# Designing a nanobody against an archaeal HicB-like antitoxin

How can a binder grip a surface that mixes exposed backbone, nonpolar side chains and charges? Backbone needs well-aligned hydrogen bonds, nonpolar patches need a close fit, and charged groups need water or a polar partner. This is the problem posed by our target, an archaeal HicB-like antitoxin domain-containing protein, whose site spans strand and helix. All structures and binding effects here come from computation, not measurement.

Target sequence: MELQLTAVLRKEDVGGYSSVCPELEVASQGETVDEAIENLKEATELYLEGAKELGVLNEKLSEAGIEIKEGCVRKSPVLTTPIHAVMPA

Starting nanobody (118 residues): QVQLVESGGGLVQAGGSLRLSCAASGSKRVQFSYGWYRQAPGKQRDFLAVIEIGGEIEYADSVKGRFTISRDNAKNTAYLQMNSLKVEDTAVYYCAASPSLGFDILYWGQGTQVTVSS

Structure prediction before any mutation:
Amino acid sequence: MELQLTAVLRKEDVGGYSSVCPELEVASQGETVDEAIENLKEATELYLEGAKELGVLNEKLSEAGIEIKEGCVRKSPVLTTPIHAVMPA
Amino acid sequence: QVQLVESGGGLVQAGGSLRLSCAASGSKRVQFSYGWYRQAPGKQRDFLAVIEIGGEIEYADSVKGRFTISRDNAKNTAYLQMNSLKVEDTAVYYCAASPSLGFDILYWGQGTQVTVSS
Repeated sequence: MELQLTAVLRKEDVGGYSSVCPELEVASQGETVDEAIENLKEATELYLEGAKELGVLNEKLSEAGIEIKEGCVRKSPVLTTPIHAVMPA
Repeated sequence: QVQLVESGGGLVQAGGSLRLSCAASGSKRVQFSYGWYRQAPGKQRDFLAVIEIGGEIEYADSVKGRFTISRDNAKNTAYLQMNSLKVEDTAVYYCAASPSLGFDILYWGQGTQVTVSS
């Protein structure tokens, strides 16, 4: 069973990348994009495993706005879109 | 599949200092937020300090100014420097780790005893 989540990455000024799963508020990092994604995946899996062990997995998913239907994410609350903003004069 | 091992506990006289360590193993790729808690006999487990993945730190009022949390990401290890120890600091000290920014869903160590004598 797989859960489809969002990874948001940021290139850091000091080098490397930070990564966040906004649905679950899990964070990680890596030296490369691929590493930051893989580390975030592992961190997210640890979060989900821990929540299941504690018997609060459904509660945490519901708090995150994640609906699980037949083992798939149907509606993630996270949407991304570009915006255009005017810089001050 | 993550294991936390605390060390550095022991007997110390009031006014003394100890440095606790918490080594995380079983997940080389994950960076954690770390927290320290303690539990005296017959009492609830009390929060002491947390250092988040991003480096933000929070202390319980009861230890602010005396305890310092830190970490070494290269060693996957967190530390608690405890200064000016008092008899009421006697407790089992526990390390906790979480991949969450909110510091929920905690993995726990087995604890290390700190005993402060007068």

Numbering runs sequentially along each chain and follows no antibody scheme. Residues belong to the binder unless marked as the target's. Each candidate mutates the working design, the best so far, and is compared with it.

## 1. F32→Y and L101→R

Relative to the starting design, F32→Y in CDR1 with L101→R in CDR3 makes the nanobody a poorer predicted binder. F32 rests on target L46, while L101 lies against target E25 and A27 and pairs its backbone with E25. Both mutations add polarity at these contacts, a plausible cost, but the candidate has no reliable pose in which to check this.

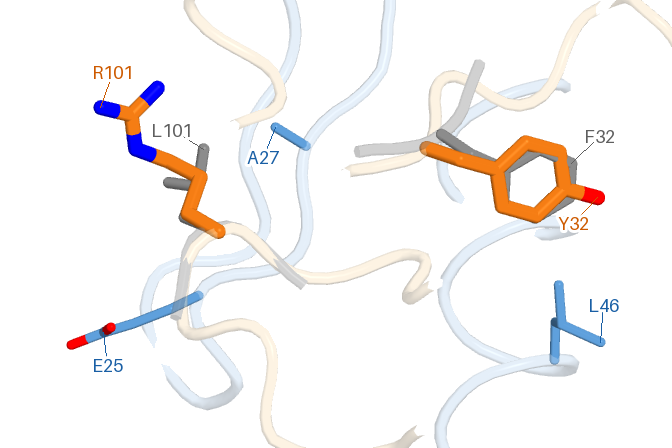
L101→R and F32→Y near target E25, A27 and L46, with old side chains gray, new ones orange and target residues blue. Each close-up shows one of several predicted models, with close polar atoms joined by dashes; the text follows the consensus of the predictions, so the two can differ.

## 2. R29→D and S100→F

R29→D in CDR1 with S100→F in CDR3 weakens the predicted association. R29 forms a salt bridge with target E38, hydrogen-bonds to N39 and touches E42; S100 sits against target Y47. Aspartate may be repelled by the glutamates, or phenylalanine may fit badly. The new pose is too uncertain to decide.

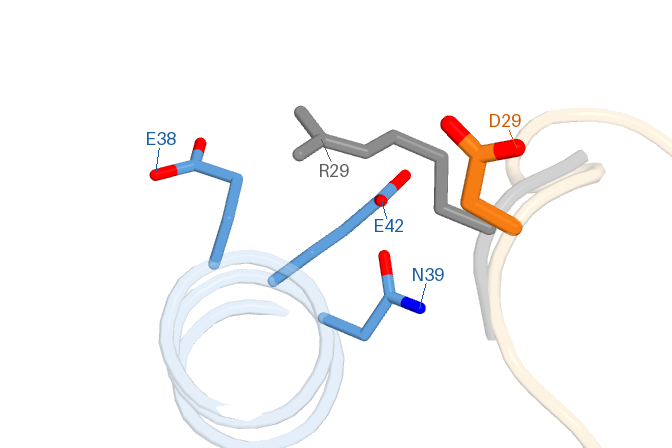
R29→D with target E38, N39 and E42.

## 3. R29→N and V30→F

The CDR1 variant R29→N, V30→F looks neither better nor worse in the predictions. N29 gives up the salt bridge, leaving a backbone hydrogen bond with target N39. F30 keeps valine's contacts with target E42, A43 and L46 and adds N39. A loss and a gain may cancel, and we keep the starting design.

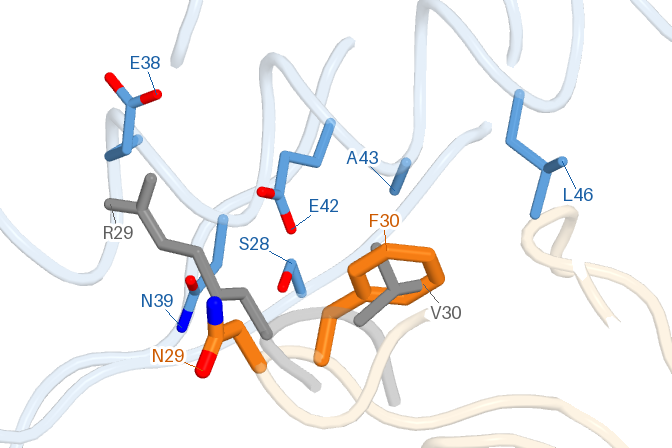
V30→F and R29→N beside target E38, N39, E42, A43 and L46.

## 4. I105→V

Predicted binding after I105→V in CDR3 is stronger. Valine touches the same target residues as isoleucine: Y47, G50, A51 and K60. Elsewhere, R29 stops lying against target E38. The contacts do not explain the gain, although a side chain shorter by one carbon may sit more comfortably against the helix. This becomes the working design.

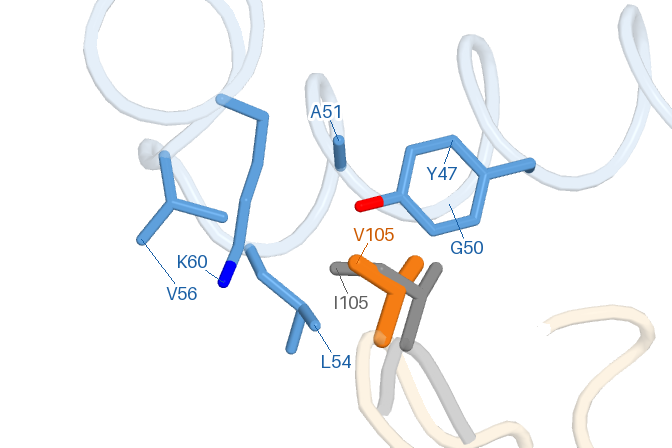
I105→V among target Y47, G50, A51 and K60.

## 5. S100→Y and D104→S

In CDR3, S100→Y with D104→S makes the nanobody a much poorer predicted binder. Both original residues touch target Y47, and D104 also hydrogen-bonds to it and forms a salt bridge with target K60. Serine lacks that charge and tyrosine demands more room. Either could matter, and no dependable pose emerges.

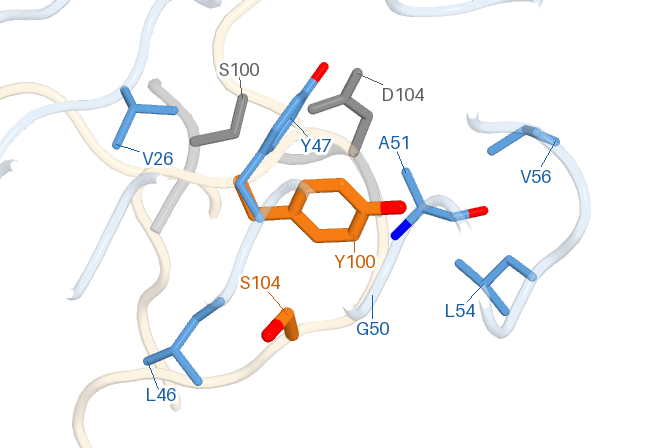
S100→Y and D104→S near target V26, L46 and Y47.

## 6. R29→N, D104→Y, V105→L and Y107→L

Combining R29→N in CDR1 with D104→Y, V105→L and Y107→L in CDR3 greatly weakens the predicted association. The candidate cannot be placed with confidence. It removes D104's salt bridge, enlarges V105 against the helix, and deletes the Y107 hydroxyl that can bond to the backbone of target L46 and G50. R29, by now resting on target N39, changes too, so we cannot single out a cause.

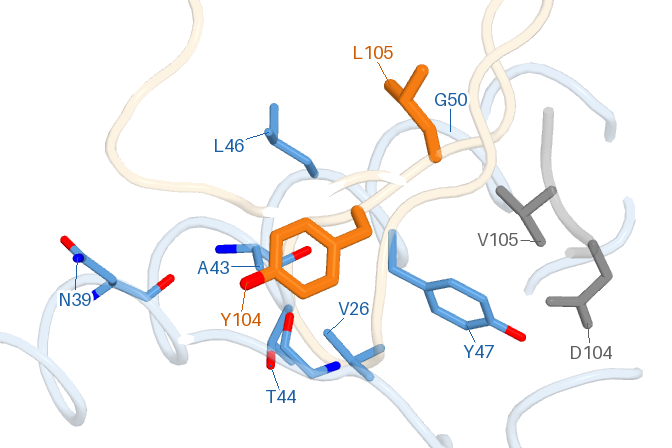
V105→L and D104→Y laid onto the earlier design's pose, near target L46, Y47 and G50.

## 7. P99→Y

The P99→Y variant of CDR3 is predicted to be a much worse binder. P99 pairs its backbone with target A27 while its ring nestles against target A43 and Y47, linking strand and helix. No convincing pose is found with tyrosine, which is probably too large for this junction.

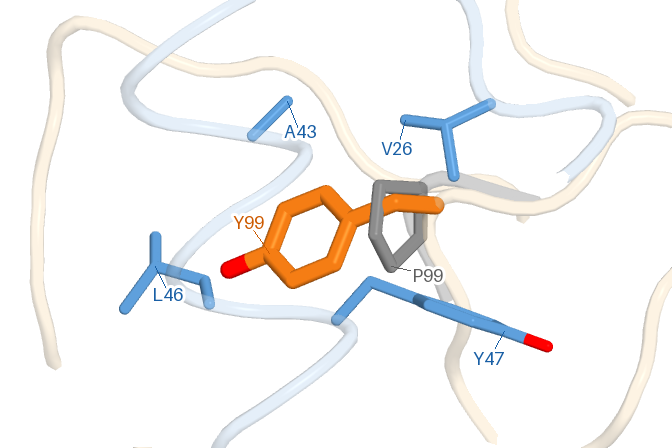
P99→Y amid target V26, A43, L46 and Y47.

## 8. P99→V and D104→Q

Predicted binding after P99→V and D104→Q is about the same. V99 preserves proline's backbone bond and contacts and adds target V26, suggesting that compactness matters more than the ring itself. Q104 replaces the salt bridge to target K60 with a hydrogen bond and leaves Y47. Nearby, L106 meets target Y47, while V105 loses Y47, G50 and A51. The working design is unchanged.

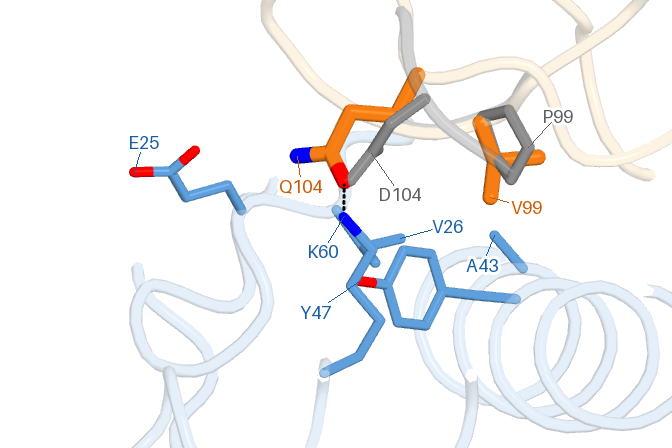
P99→V and D104→Q with target V26, A43, Y47 and K60.

## 9. G26→A and S27→L

G26→A with S27→L, both in CDR1, gives a poorer predicted binder. Position 26 makes no lasting contact before or after. S27 hydrogen-bonds to target E42, whereas leucine has no side-chain donor and finds no steady partner. Losing that bond may explain the result, though replacing glycine could also constrain the loop.

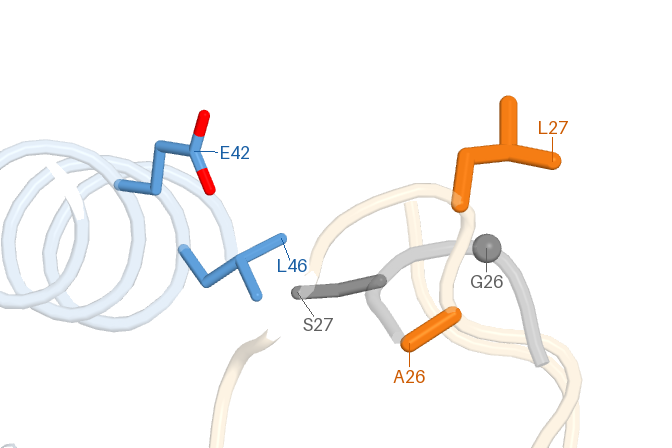
S27→L and G26→A near target E42 and L46.

## 10. E58→N and G102→N

E58→N in CDR2 with G102→N in CDR3 strengthens the predicted association. G102 only grazes target E25, but N102 hydrogen-bonds to it, a natural role for an amide beside a carboxylate. Q1 also gains a backbone hydrogen bond with target E49. Position 58 stays out of steady contact, yet losing a negative charge could help near an acidic target. The effects are not separated, and both mutations are carried forward.

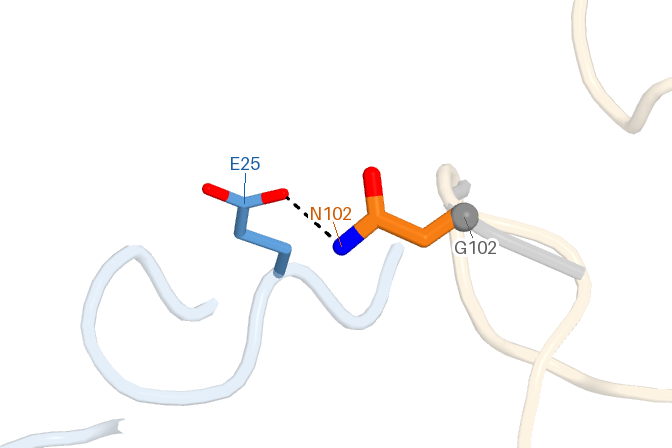
G102→N beside target E25.

## 11. P99→Y

On this new working design, P99→Y again looks like a much worse binder in the predictions. Proline's bond to target A27 and its fit against A43 and Y47 give way to an unresolved pose. The added asparagines apparently do nothing to make room for tyrosine.

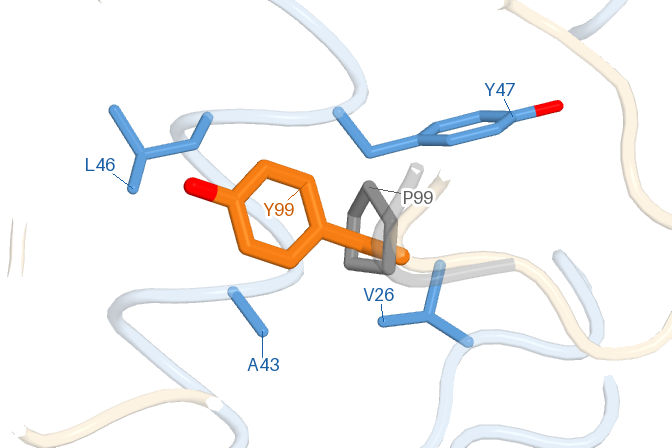
P99→Y with target V26, A43, L46 and Y47.

## 12. D104→H

Predicted binding after D104→H in CDR3 is much weaker, with no trustworthy pose. Aspartate bonds to target Y47 and pairs with the charge of K60, which a mostly neutral histidine cannot match. Since glutamine was tolerated in candidate 8, charge alone seems an incomplete explanation. A rigid ring may reach the lysine less well than a flexible amide.

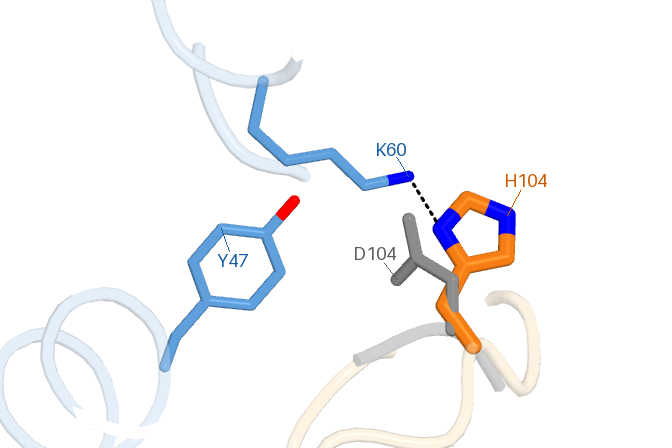
D104→H near target Y47 and K60.

## 13. E52→L and S100→H

E52→L in CDR2 with S100→H in CDR3 makes the nanobody a better predicted binder. H100 keeps serine's contact with target Y47, adds E25 and hydrogen-bonds to the backbone of target L24, while D104 lets go of Y47. Histidine's ring offers both a flat face and polar nitrogens, which seems to suit this spot. Position 52 has no steady contact either way, but another negative charge disappears and may contribute. We keep both mutations.

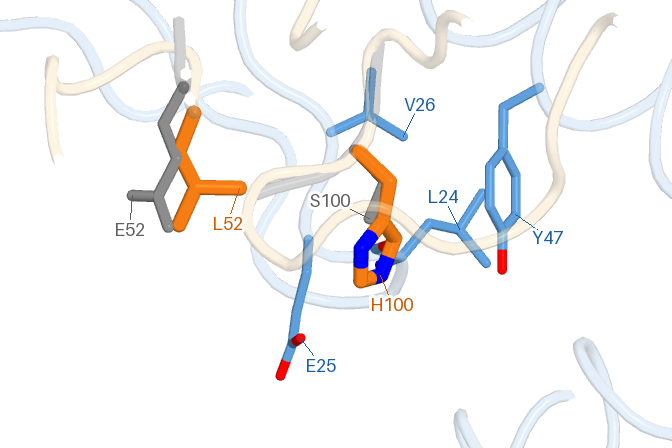
S100→H and E52→L, shown with target L24, E25, V26 and Y47.

## 14. R29→H and L101→F

R29→H in CDR1 with L101→F in CDR3 greatly weakens the predicted association. R29 currently touches target N39 and forms a salt bridge with E42; histidine only brushes them. F101 retains leucine's contacts and backbone bond and reaches target V20. Meanwhile, the hydrogen bond to target E25 passes from N102 to H100. The lost salt bridge or a shifted CDR3 may outweigh the extra contact.

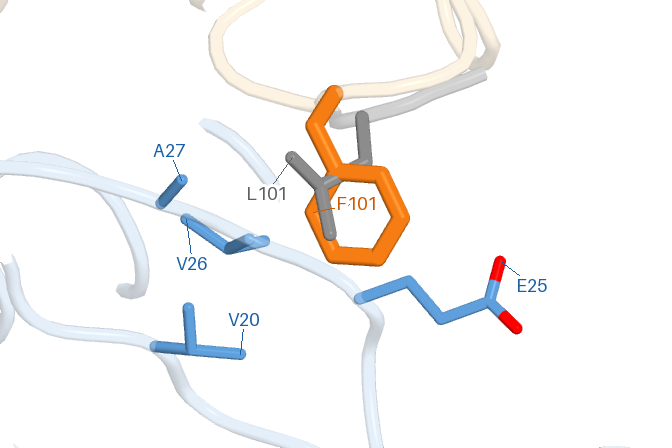
L101→F against target V20, E25, V26 and A27.

## 15. V30→P and Y107→P

The variant with V30→P in CDR1 and Y107→P in CDR3 looks like a much worse binder, and its predicted pose is unreliable. V30 lies against target E42, A43 and L46, while Y107 touches target L46 and G50 and bonds to their backbone. Proline restricts the chain and lacks a backbone NH, so either loop may be distorted.

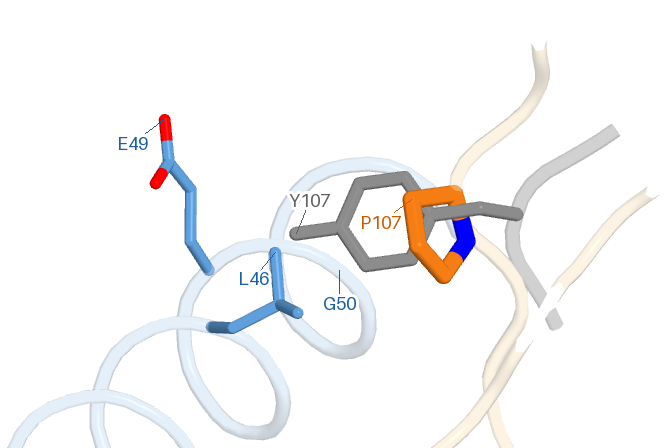
Y107→P near target L46, E49 and G50.

## 16. V30→L, Q31→L, F103→L and Y107→I

Predicted binding after V30→L and Q31→L in CDR1, with F103→L and Y107→I in CDR3, is stronger. L30 keeps target E42 and A43 and trades L46 for N39. L31 adds target S28 to glutamine's contact with Q29, while position 103 still has no steady partner. I107 keeps target L46 but loses G50 and tyrosine's hydrogen bonds. P99 shifts from target Y47 to L46, and R29 draws away from target N39. Better nonpolar fit plausibly outweighs the lost bonds, though no single mutation can take credit. All four enter the working design.

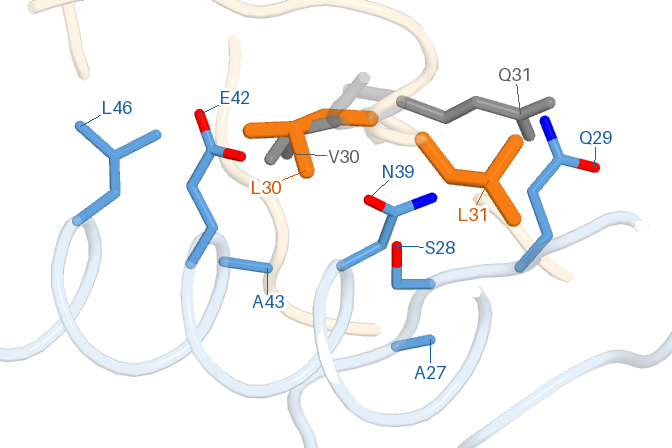
V30→L and Q31→L with target S28, Q29, N39, E42, A43 and L46.

## 17. G54→V and P99→Y

G54→V in CDR2 with P99→Y in CDR3 gives a much poorer predicted binder. G54 makes no steady contact, whereas P99 now sits among target V26, A43 and L46, still bonded to A27. The candidate has no credible pose. Tyrosine's earlier results make it the likelier cause, but valine may add to the loss.

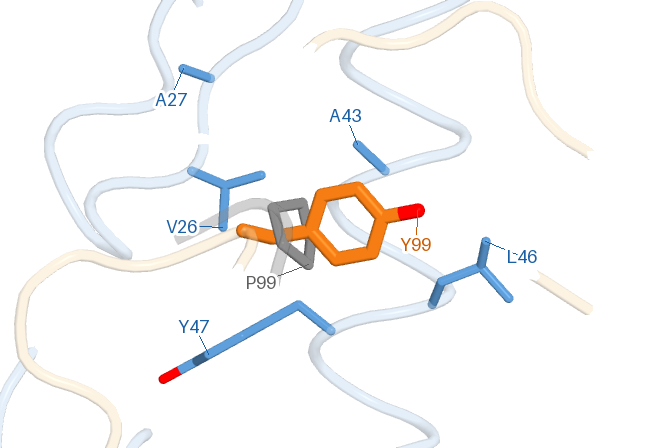
P99→Y surrounded by target V26, A27, A43, L46 and Y47.

## 18. R29→N, L30→I, L31→A and I107→V

R29→N, L30→I and L31→A in CDR1, with I107→V in CDR3, greatly weaken the predicted association. N29 settles against target N39, which arginine only skims. However, I30 loses target N39, A31 loses target S28, and V107 no longer holds target L46. Together these shorter-reaching side chains appear to leave too little surface in contact.

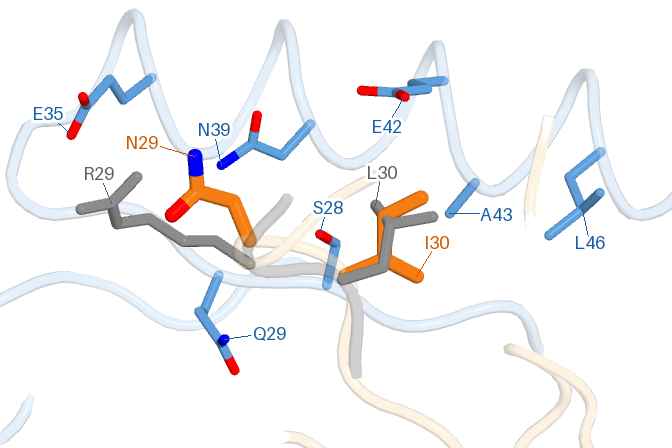
L30→I and R29→N near target S28, Q29, N39, E42 and A43.

## 19. L30→N and H100→Y

The variant with L30→N in CDR1 and H100→Y in CDR3 is predicted to bind much worse, and its pose cannot be pinned down. Asparagine puts a polar group where leucine covers target N39, E42 and A43. Tyrosine may be too long to reproduce histidine's bond to target L24 and its fit against E25 and Y47. Either change could be responsible.

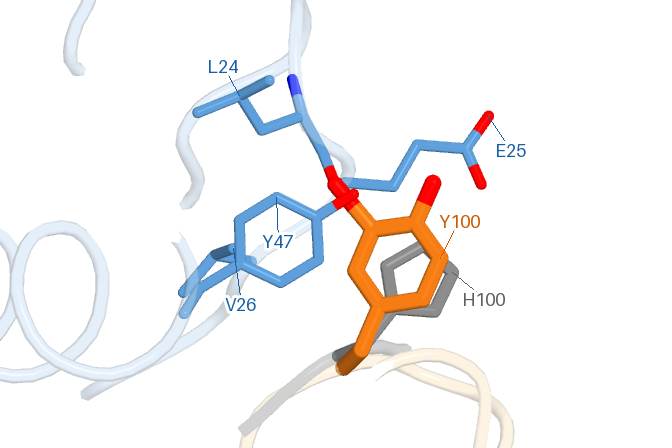
H100→Y with target L24, E25, V26 and Y47.

## What this target wants from a binder

Candidate 16 is the best design overall. It is predicted to bind far better than the start, although its modelled interface is only moderately confident.

Final sequence: QVQLVESGGGLVQAGGSLRLSCAASGSKRLLFSYGWYRQAPGKQRDFLAVILIGGEINYADSVKGRFTISRDNAKNTAYLQMNSLKVEDTAVYYCAASPHLNLDVLIWGQGTQVTVSS

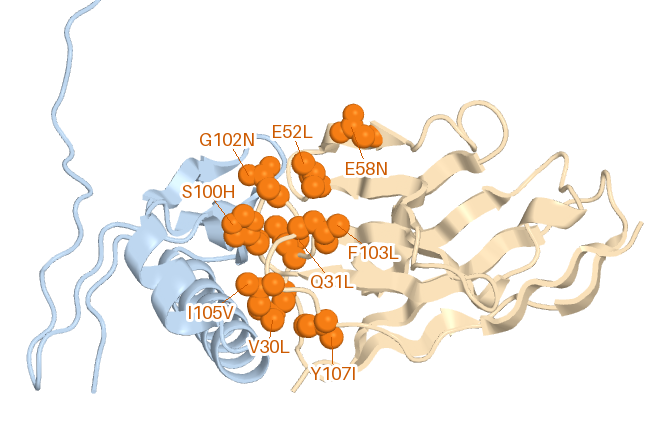
The final complex, with the target pale blue, the binder pale orange and side chains that differ from the start as orange spheres.

The predictions favor a CDR3 that pairs its backbone with the target's strand, P99 with A27 and L101 with E25. Position 99 suits a compact residue, proline or perhaps valine, and leucine remains the choice at 101. Polar H100 and N102, each gained alongside another mutation, bond to target L24 and E25. Position 104 suits aspartate, or possibly glutamine, facing target K60.

Along the target's helix, the predictions favor nonpolar side chains of moderate size: valine at 105 against Y47, G50 and A51, and leucine at 30 against N39, E42 and A43. Target L46 is covered by V2, F32, P99 and I107, while L31 and I53 rest on the target's strand.

The clearest things to avoid are tyrosine at 99 and histidine at 104, each tested alone. Phenylalanine or tyrosine at 100, proline at 30 or 107, and trimming 31 and 107 are also disfavored in the predictions, but only on the evidence of combined mutations.